The target is the uncharacterized protein Lmo0209 from Listeria monocytogenes serovar 1/2a.

Target sequence: MITFDQLDTELQALENPNTIKIFRNHGCPDSLDLYGLKIGDLKKIIRREKLTKNHELAVKLIESNNSDLIYLGLLAINPNKITTEQIEKWNIAFRETWSQLTFGLASIVSKRDDALLFAKTWIESDYDLTKSMGWQIYSEHINNLPEAETLLQRAKETLQTETNRTRYSMNGFIITCGIYKDDLHEKAMEAAKSVGKVHVNLGNTACKVPDAISYIEKARNRTK

Starting minibinder sequence: VEELDLDDEEDKEKIKEILEDYMGDKDEVEELFKAGVNIFVQIATTKDGDRQYHVEFFSPRSLIRMPAII

Predicted structure:
């Protein structure tokens, strides 16, 4: 089995300065090291080294100080083998870092049976990235979400007073309701109209937050 | 900023190329399209002249997908 140090050496050899620049420009803090790896390179390594079968190494990666190593661990780890204590430890470690790591953590938590309990707690957090994770989990559970209508109303009423990345995830929730919940489609369009233009600081990019009305309409037309 | 239209065949091929390059797995990209995952792509140029892609995936379940900015 490959060791942490061997894996670190391999990823360092794949370093990509242009990707490092992109990640720094999109919020990776200077306190985290970077190699600048694309997800495809990470997935190839997971498959080759069978990292999904090496839980101890995945945990070591997640708890390291290099954003690419952390994300590799988040991609490889088995969501059913982690504890609620580890999830909260990693929420604390990542909640003032950047969206790649919190996106990865939320995706892991979303695969667990207790995902909605975390989402309920996390959307009440004082931390922007933690709240953003909660809304991401809700979106990923839209087809089995009894409180979807209540959450849609909350997004309609509160999105424009929320914090930066939380606005991004709440906008995504409105879109997800509009695409995948026929009984909420009209309410999602009404919420998007009421909210209006959503602004999120995405970093040094001209790219914009998805326009909810446009994205819902385009996606619904595709499914016909 | 340019937004690619998945309903346009030329733009659809561009989206596939962008995803194949980033994900490194042509078969995985094809499985996303077969599953009907809703994919939206914006192309932007930074002040430094670099091209960046903002890719959104909408799916009713967790798939552990790439970050929105690539």
């Amino acid at each position: 089995m490959i060791t942490f140090d061997q894996l670190d050496t391999e990823l360092q050899a794949l370093e990509n300065p242009n990707t490092i620049k992109i990640f720094r420009n999109h919020g990776c803090p200077d306190s985290l090291d970077l190699y600048g790896l694309k997800i495809g390179d990470l997935k190839k390594i997971i498959r080759r080294e069978k990292l999904t079968k090496n839980h101890e190494l995945a945990v070591k990666l997640i708890e390291s100080n290099n954003s690419d190593l952390i994300y590799l661990g988040l991609l490889a780890i088995n969501p059913n083998k982690i504890t609620t204590e580890q999830i909260e430890k990693w929420n604390i470690a990542f909640r003032e870092t950047w969206s790649q790591l919190t996106f990865g953590l939320a995706s892991i938590v979303s695969k667990r049976d207790d995902a909605l309990l975390f989402a309920k707690t996390w959307i009440e957090s004082d931390y922007d990235l933690t709240k953003s994770m909660g809304w991401q989990i809700y979106s990923e559970h839209i087809n089995n979400l009894p409180e979807a209508e209540t959450l849609l109303q909350r997004a309609k009423e509160t999105l424009q007073t929320e914090t930066n990345r939380t606005r991004y995830s709440m906008n995504g929730f409105i879109i997800t309701c509009g695409i995948y919940k026929d009984d909420l489609h009209e309410k999602a369009m009404e919420a998007a109209k009421s909210v209006g233009k959503v602004h999120v600081n995405l970093g040094n990019t001209a790219c914009k937050v998805p326009d909810a009305i446009s994205y819902i309409e385009k996606a619904r037309n595709r499914t016909k | 900023v340019e937004e690619l239209d998945l309903d346009d065949e030329e733009d659809k091929e561009k989206i596939k190329e962008i995803l194949e390059d980033y994900m490194g797995d042509k078969d995985e990209v094809e499985e996303l399209f077969k599953a009907g995952v809703n994919i939206f792509v914006q192309i932007a140029t930074t002040k430094d002249g670099d091209r960046q892609y903002h890719v959104e995936f909408f799916s009713p379940r967790s798939l552990i997908r790439m970050p929105a900015i690539i």

All structures and binding outcomes here are computed predictions, with no experimental measurements behind them.

Trial 1. For this binder, p.Leu6Arg + p.Phe40Val + p.Phe58His is predicted to hinder binding severely. Loop residue 6 now puts a positive charge beside target Arg222. On the strands, the smaller Val40 loses target Lys218 and Arg222, while His58 leaves target Ile175, Ile179 and Tyr215, and the pose shifts. Repulsion and lost packing may both contribute. The starting design remains the reference.

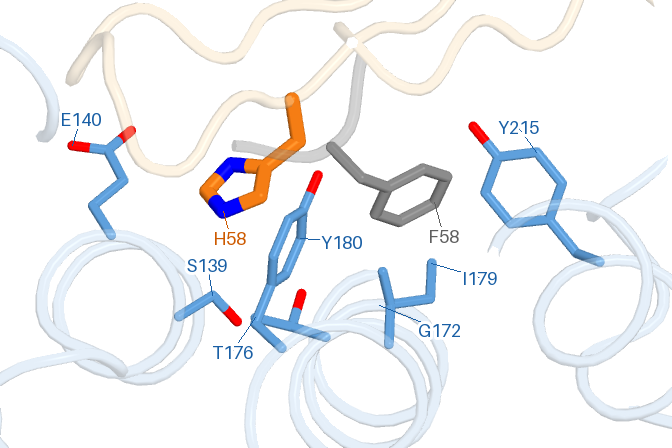
The p.Phe58His site near target Glu140, Ile179, Tyr180 and Tyr215, with the old side chain gray, the new one orange and target residues blue. The close-ups each come from a single predicted structure, whose polar contacts are dashed; the text counts only contacts that most of the models share.

Trial 2. Variant p.His54Trp + p.Phe58Leu + p.Ser62Leu is modelled as a badly compromised binder. Trp54 adds packing against target His26 and Leu202, and Leu58 keeps the phenylalanine's partners. Loop residue 62, however, loses target Ser107, Lys111 and Glu140. Leucine may suit that polar patch poorly, though its effect is not isolated. Nothing is kept.

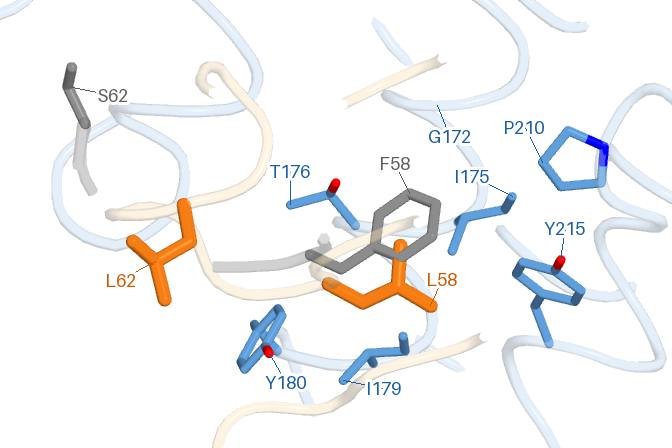
The p.Phe58Leu + p.Ser62Leu sites, with target Ile175, Ile179, Tyr180 and Tyr215.

Trial 3. In the computed complex, p.Tyr22Trp + p.Lys47Ile + p.Gln52His + p.Pro60Ala binds about as favorably as the reference. Trp22 preserves the tyrosine's contacts, Ile47 reaches target Asn204, His52 keeps hydrogen bonds to target His26 and Thr205, and the Ala60 backbone bonds to target Asn143. Losses elsewhere, including binder Asp48's salt bridge to target Lys21, may offset the gains. The reference stands.

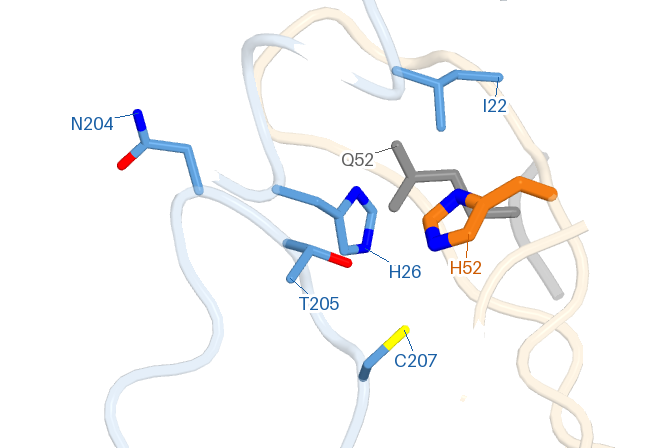
The p.Gln52His site, with target Ile22, His26 and Thr205.

Trial 4. The p.Asp21Asn + p.Ala68Ile variant probably binds less tightly than the reference, according to the prediction. Neutralizing position 21 in the first helix removes its salt bridge to target Lys38, and Ile68 finds no stable partner where alanine grazed target Tyr168. Either substitution could be responsible, and both are dropped.

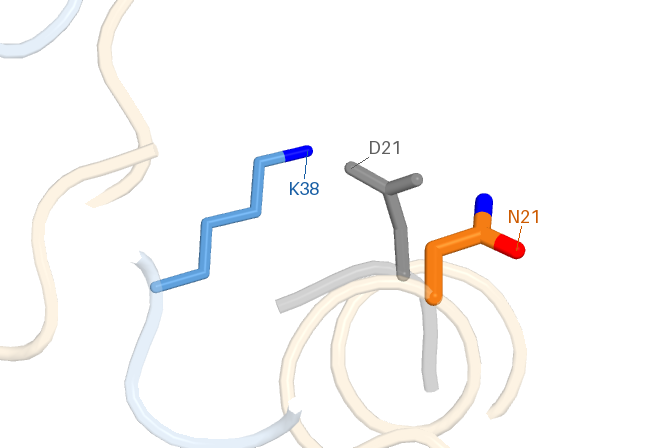
The p.Asp21Asn site, with target Lys38.

Trial 5. Introducing p.Glu56Asp + p.Pro67Met leaves predicted affinity essentially unchanged. The shorter Asp56 still hydrogen-bonds to target Tyr168 but no longer reaches target Pro210. Met67 extends the loop's contact from target Gln100 to the aromatic Tyr71 and Phe103, perhaps compensating. Neither is retained.

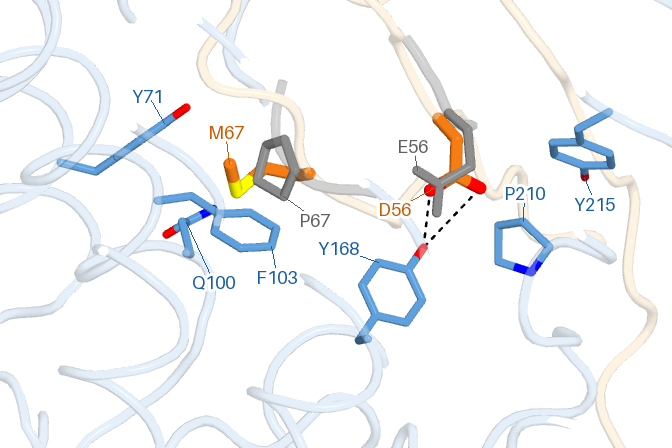
The p.Glu56Asp + p.Pro67Met sites, with target Tyr71, Phe103, Tyr168 and Pro210.

Trial 6. Bearing p.Tyr22Ser + p.Gln42Ile + p.Gln52Leu + p.Ser59Met, the binder is expected to bind far less strongly. It cannot be placed reliably, so its new contacts are unknown. Plausible costs are removing the ring against target Lys38 and Ile39, and the amides that bond to target His26, Thr205 and the Lys208 backbone. The set is discarded.

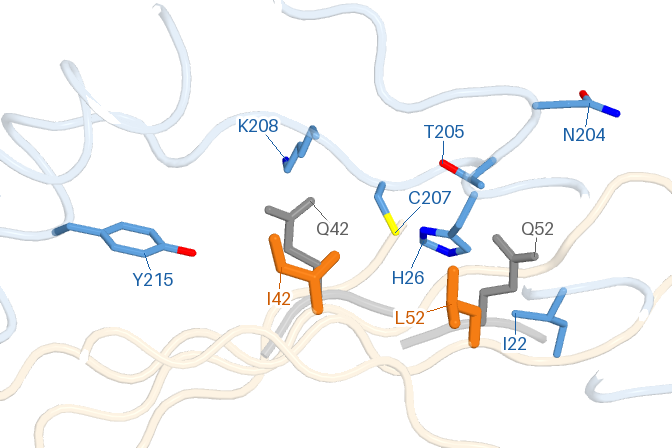
The p.Gln42Ile + p.Gln52Leu sites, with target His26, Thr205, Cys207 and Lys208.

Trial 7. For this binder, p.Leu6Gln + p.Tyr22Trp + p.Ser62Asp is predicted to help binding. Neutral Gln6 adds a hydrogen bond to target Arg222. The larger Trp22 ring spreads onto target Thr19, Ile22 and Phe23, while Asp62 keeps only target Lys111, a compatible positive neighbor. Tryptophan also appeared in neutral trial 3, without this wider packing, so its value may depend on context. This variant becomes the reference.

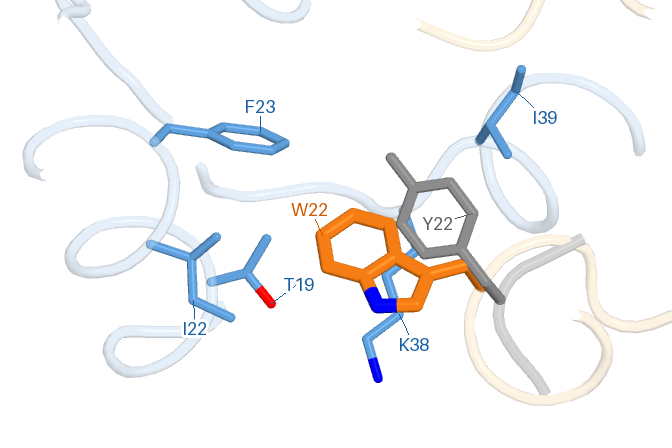
The p.Tyr22Trp site, with target Thr19, Ile22, Phe23 and Lys38.

Trial 8. Variant p.Phe58Asn + p.Arg65Leu is modelled as roughly equivalent to the reference. Position 58 trades packing against target Ile175, Pro210 and Tyr215 for side-chain hydrogen bonds to target Thr176 and Tyr180. Leu65 settles against target Phe103 and Glu140, giving up a backbone bond to Tyr71. The new contacts apparently make up for the missing ring, and the reference is unchanged.

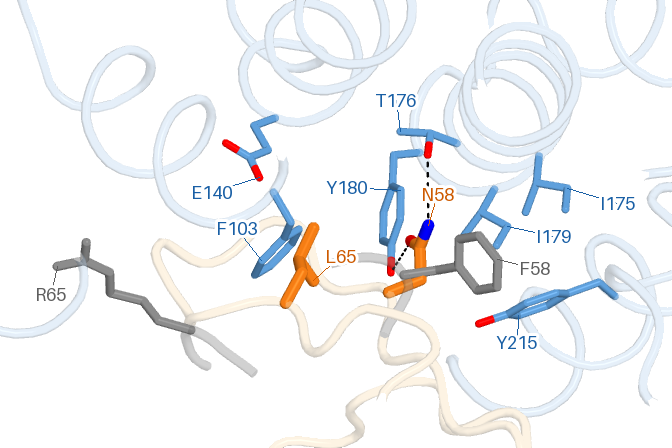
The p.Phe58Asn + p.Arg65Leu sites, with target Phe103, Glu140, Thr176 and Tyr180.

Trial 9. In the computed complex, p.Asp21Asn + p.Met66Glu binds more favorably than the reference. Asn21 holds target Lys38 through a hydrogen bond in place of the salt bridge. Loop residue Glu66 keeps methionine's packing against target Ile39 and pairs its charge with target Lys43. Given trial 4, glutamate seems the likelier contributor, although it is not tested alone. Both are carried forward.

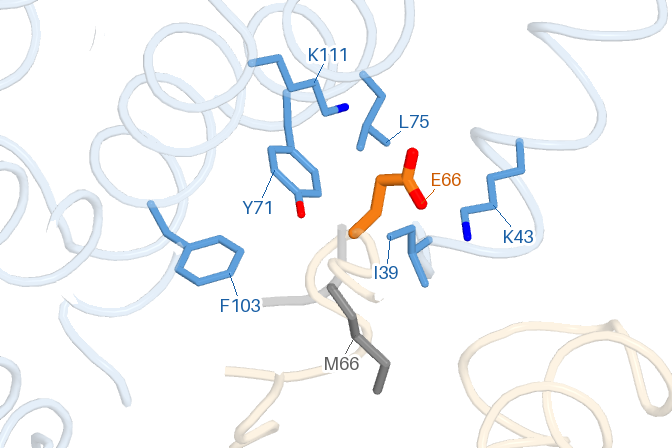
The p.Met66Glu site, with target Ile39 and Lys43.

Trial 10. The p.Gln52His + p.Pro60Ala + p.Ile64His + p.Ala68Ile variant is predicted to bind less tightly than the reference. His64 gains target Ser107 and Lys111, but His52 loses the bond to the target Asn204 backbone, Ala60 only brushes target Tyr180, and Ile68 stays unengaged. The binder also shifts and its Asn21 releases target Lys38, suggesting a cost spread across the interface. None is kept.

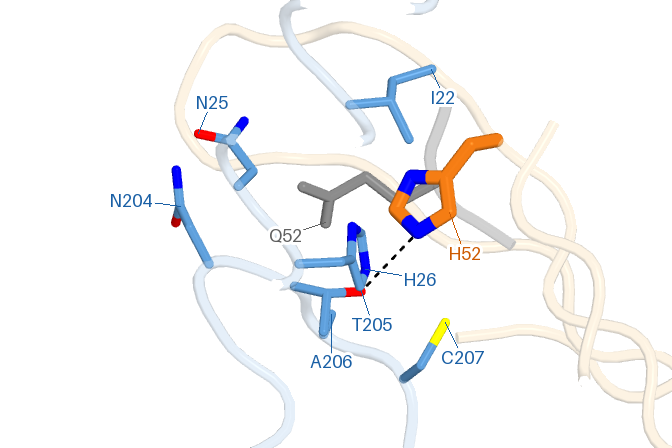
The p.Gln52His site, with target His26, Asn204, Thr205 and Cys207.

Trial 11. Introducing p.Ala44Ser + p.Lys47Ile + p.Ile64His + p.Ala68Ile sharply decreases predicted affinity. Ser44 stays against target Ala206, Ile47 skims target Asn204, His64 gains target Gln136, Ser139 and Gly172, and Ile68 again lacks a partner. These local contacts do not explain the drop, though the binder's first strand loses contacts with target Val209 and Tyr215. The reference stands.

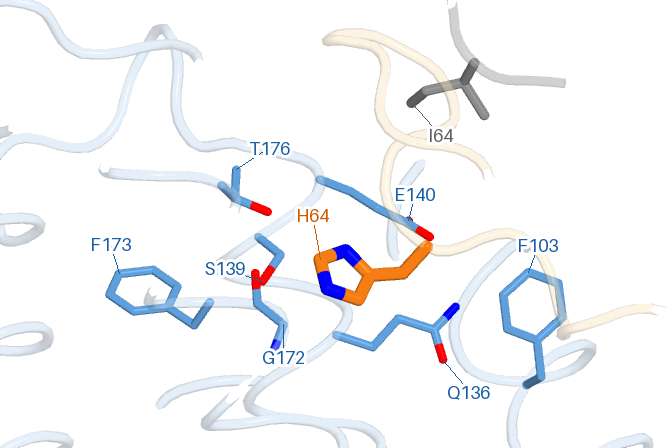
The p.Ile64His site, with target Gln136, Ser139 and Gly172 and the old binder overlaid on the new pose.

Trial 12. Bearing p.Ala44Ser + p.Thr45Lys + p.Arg65Lys, the binder is expected to bind with similar strength. Ser44 gains a hydrogen bond to target Thr205 as binder Gln52 loses its own, possibly an even exchange. Position 45 remains free. Lys65 forms a salt bridge to target Glu140 that arginine lacked, yet the set brings no net benefit and is dropped.

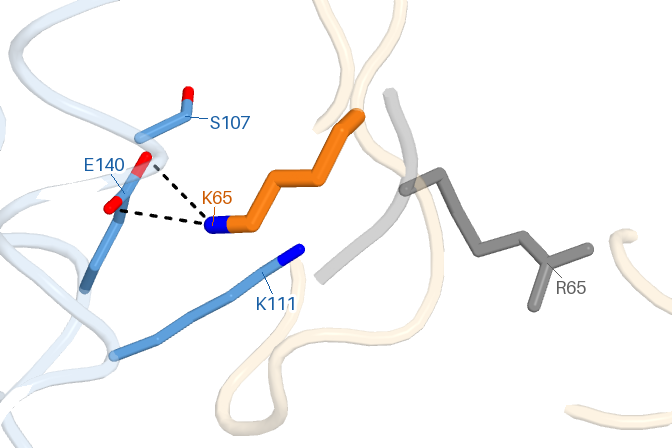
The p.Arg65Lys site, with target Ser107, Lys111 and Glu140.

Trial 13. For this binder, p.Gln52His + p.Glu56Asn is predicted to hinder binding. On the second strand, His52 gains packing against target Ile22 and His26 but loses the Asn204 backbone bond. Asn56 hydrogen-bonds to target Tyr168 instead of lying against it and Pro210. Since the similarly short aspartate was tolerated in trial 5, lost charge may matter more than lost length. Neither is retained.

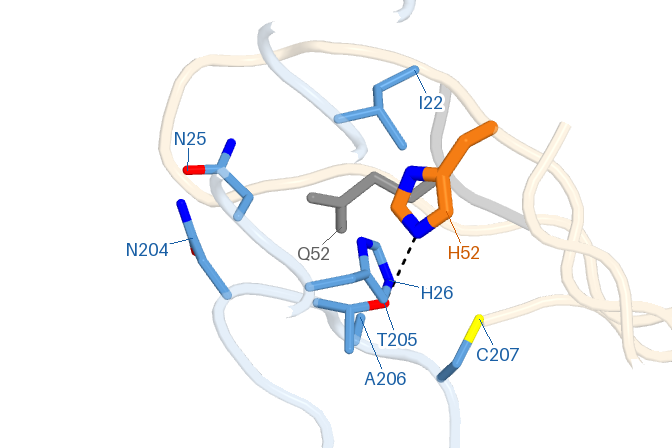
The p.Gln52His site, with target Ile22, His26, Asn204 and Thr205.

Trial 14. Variant p.Gln52His + p.Pro60Ala + p.Leu63Gly + p.Ile64His is modelled as a slightly improved binder. His52 keeps the target Asn204 backbone bond while adding target Asn25 and His26. The Ala60 backbone bonds to target Asn143, Gly63 makes only glancing contact, and the previously free position 64 rests on target Tyr168 and Gly172. Binder Glu66 loses its bridge to target Lys43. Only Gly63 and the retained Ala68 distinguish this from trial 10, suggesting that loop flexibility or less bulk helps. It becomes the reference.

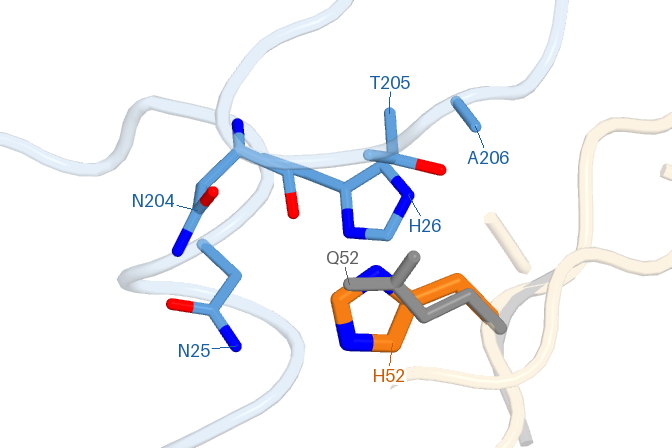
The p.Gln52His site, with target Asn25, His26, Asn204 and Thr205.

Trial 15. In the computed complex, p.Thr45Lys + p.Ile70Pro binds more favorably than the reference. Lys45, like threonine, has no lasting partner. Terminal Pro70 sits against target Ile22, Phe23 and His26, a patch that isoleucine only grazed. Its compact ring plausibly suits this largely nonpolar surface, though an indirect effect of Lys45 cannot be excluded. Both are kept.

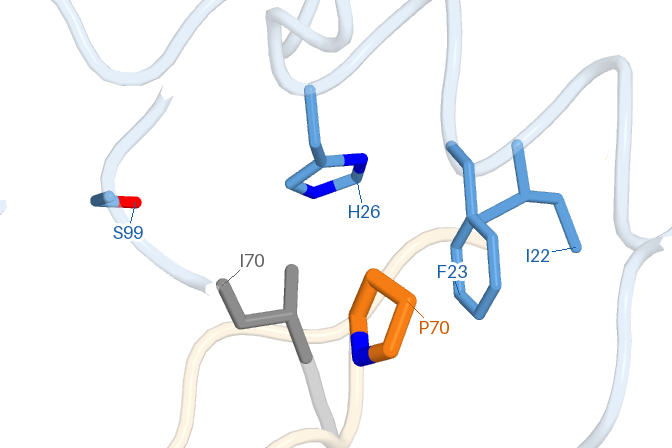
The p.Ile70Pro site, with target Ile22, Phe23 and His26.

The trial 15 variant is the best overall and is predicted to bind far better than the starting design.

Final sequence: VEELDQDDEEDKEKIKEILENWMGDKDEVEELFKAGVNIFVQIAKTKDGDRHYHVEFFSARDGHREPAIP

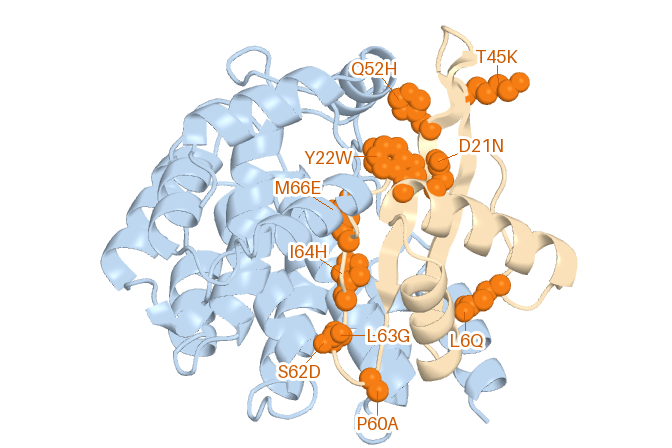
The whole final complex, with the target pale blue, the binder pale orange and side chains that differ from the start as orange spheres.

The predictions favor a binder that covers the target's Ile22 and Phe23 region with rings, here Trp22 and Pro70. They also favor binder Phe40 and Phe58 against target Pro210 and Tyr215, although a hydrogen-bonding asparagine at 58 is tolerated in one combination. Binder His54, Glu56 and His64 gather around target Tyr168, while glutamine or histidine at 52 supplies hydrogen bonding near target His26.

The target's basic residues are best met by acidic or neutral polar side chains: binder Gln6 and Asp7 at target Arg222, binder Asn21 at target Lys38, binder Asp48 and Asp50 at target Lys21, and binder Glu28 and Glu66 at target Lys43 and Arg165. In the binder, the predictions argue against a positive charge at 6, small side chains at 22 or 40, aliphatic replacements at 42, 52 or 62, a neutral amide at 56, and isoleucine at 68. Each of these cautions is inferred from substitutions made in combination.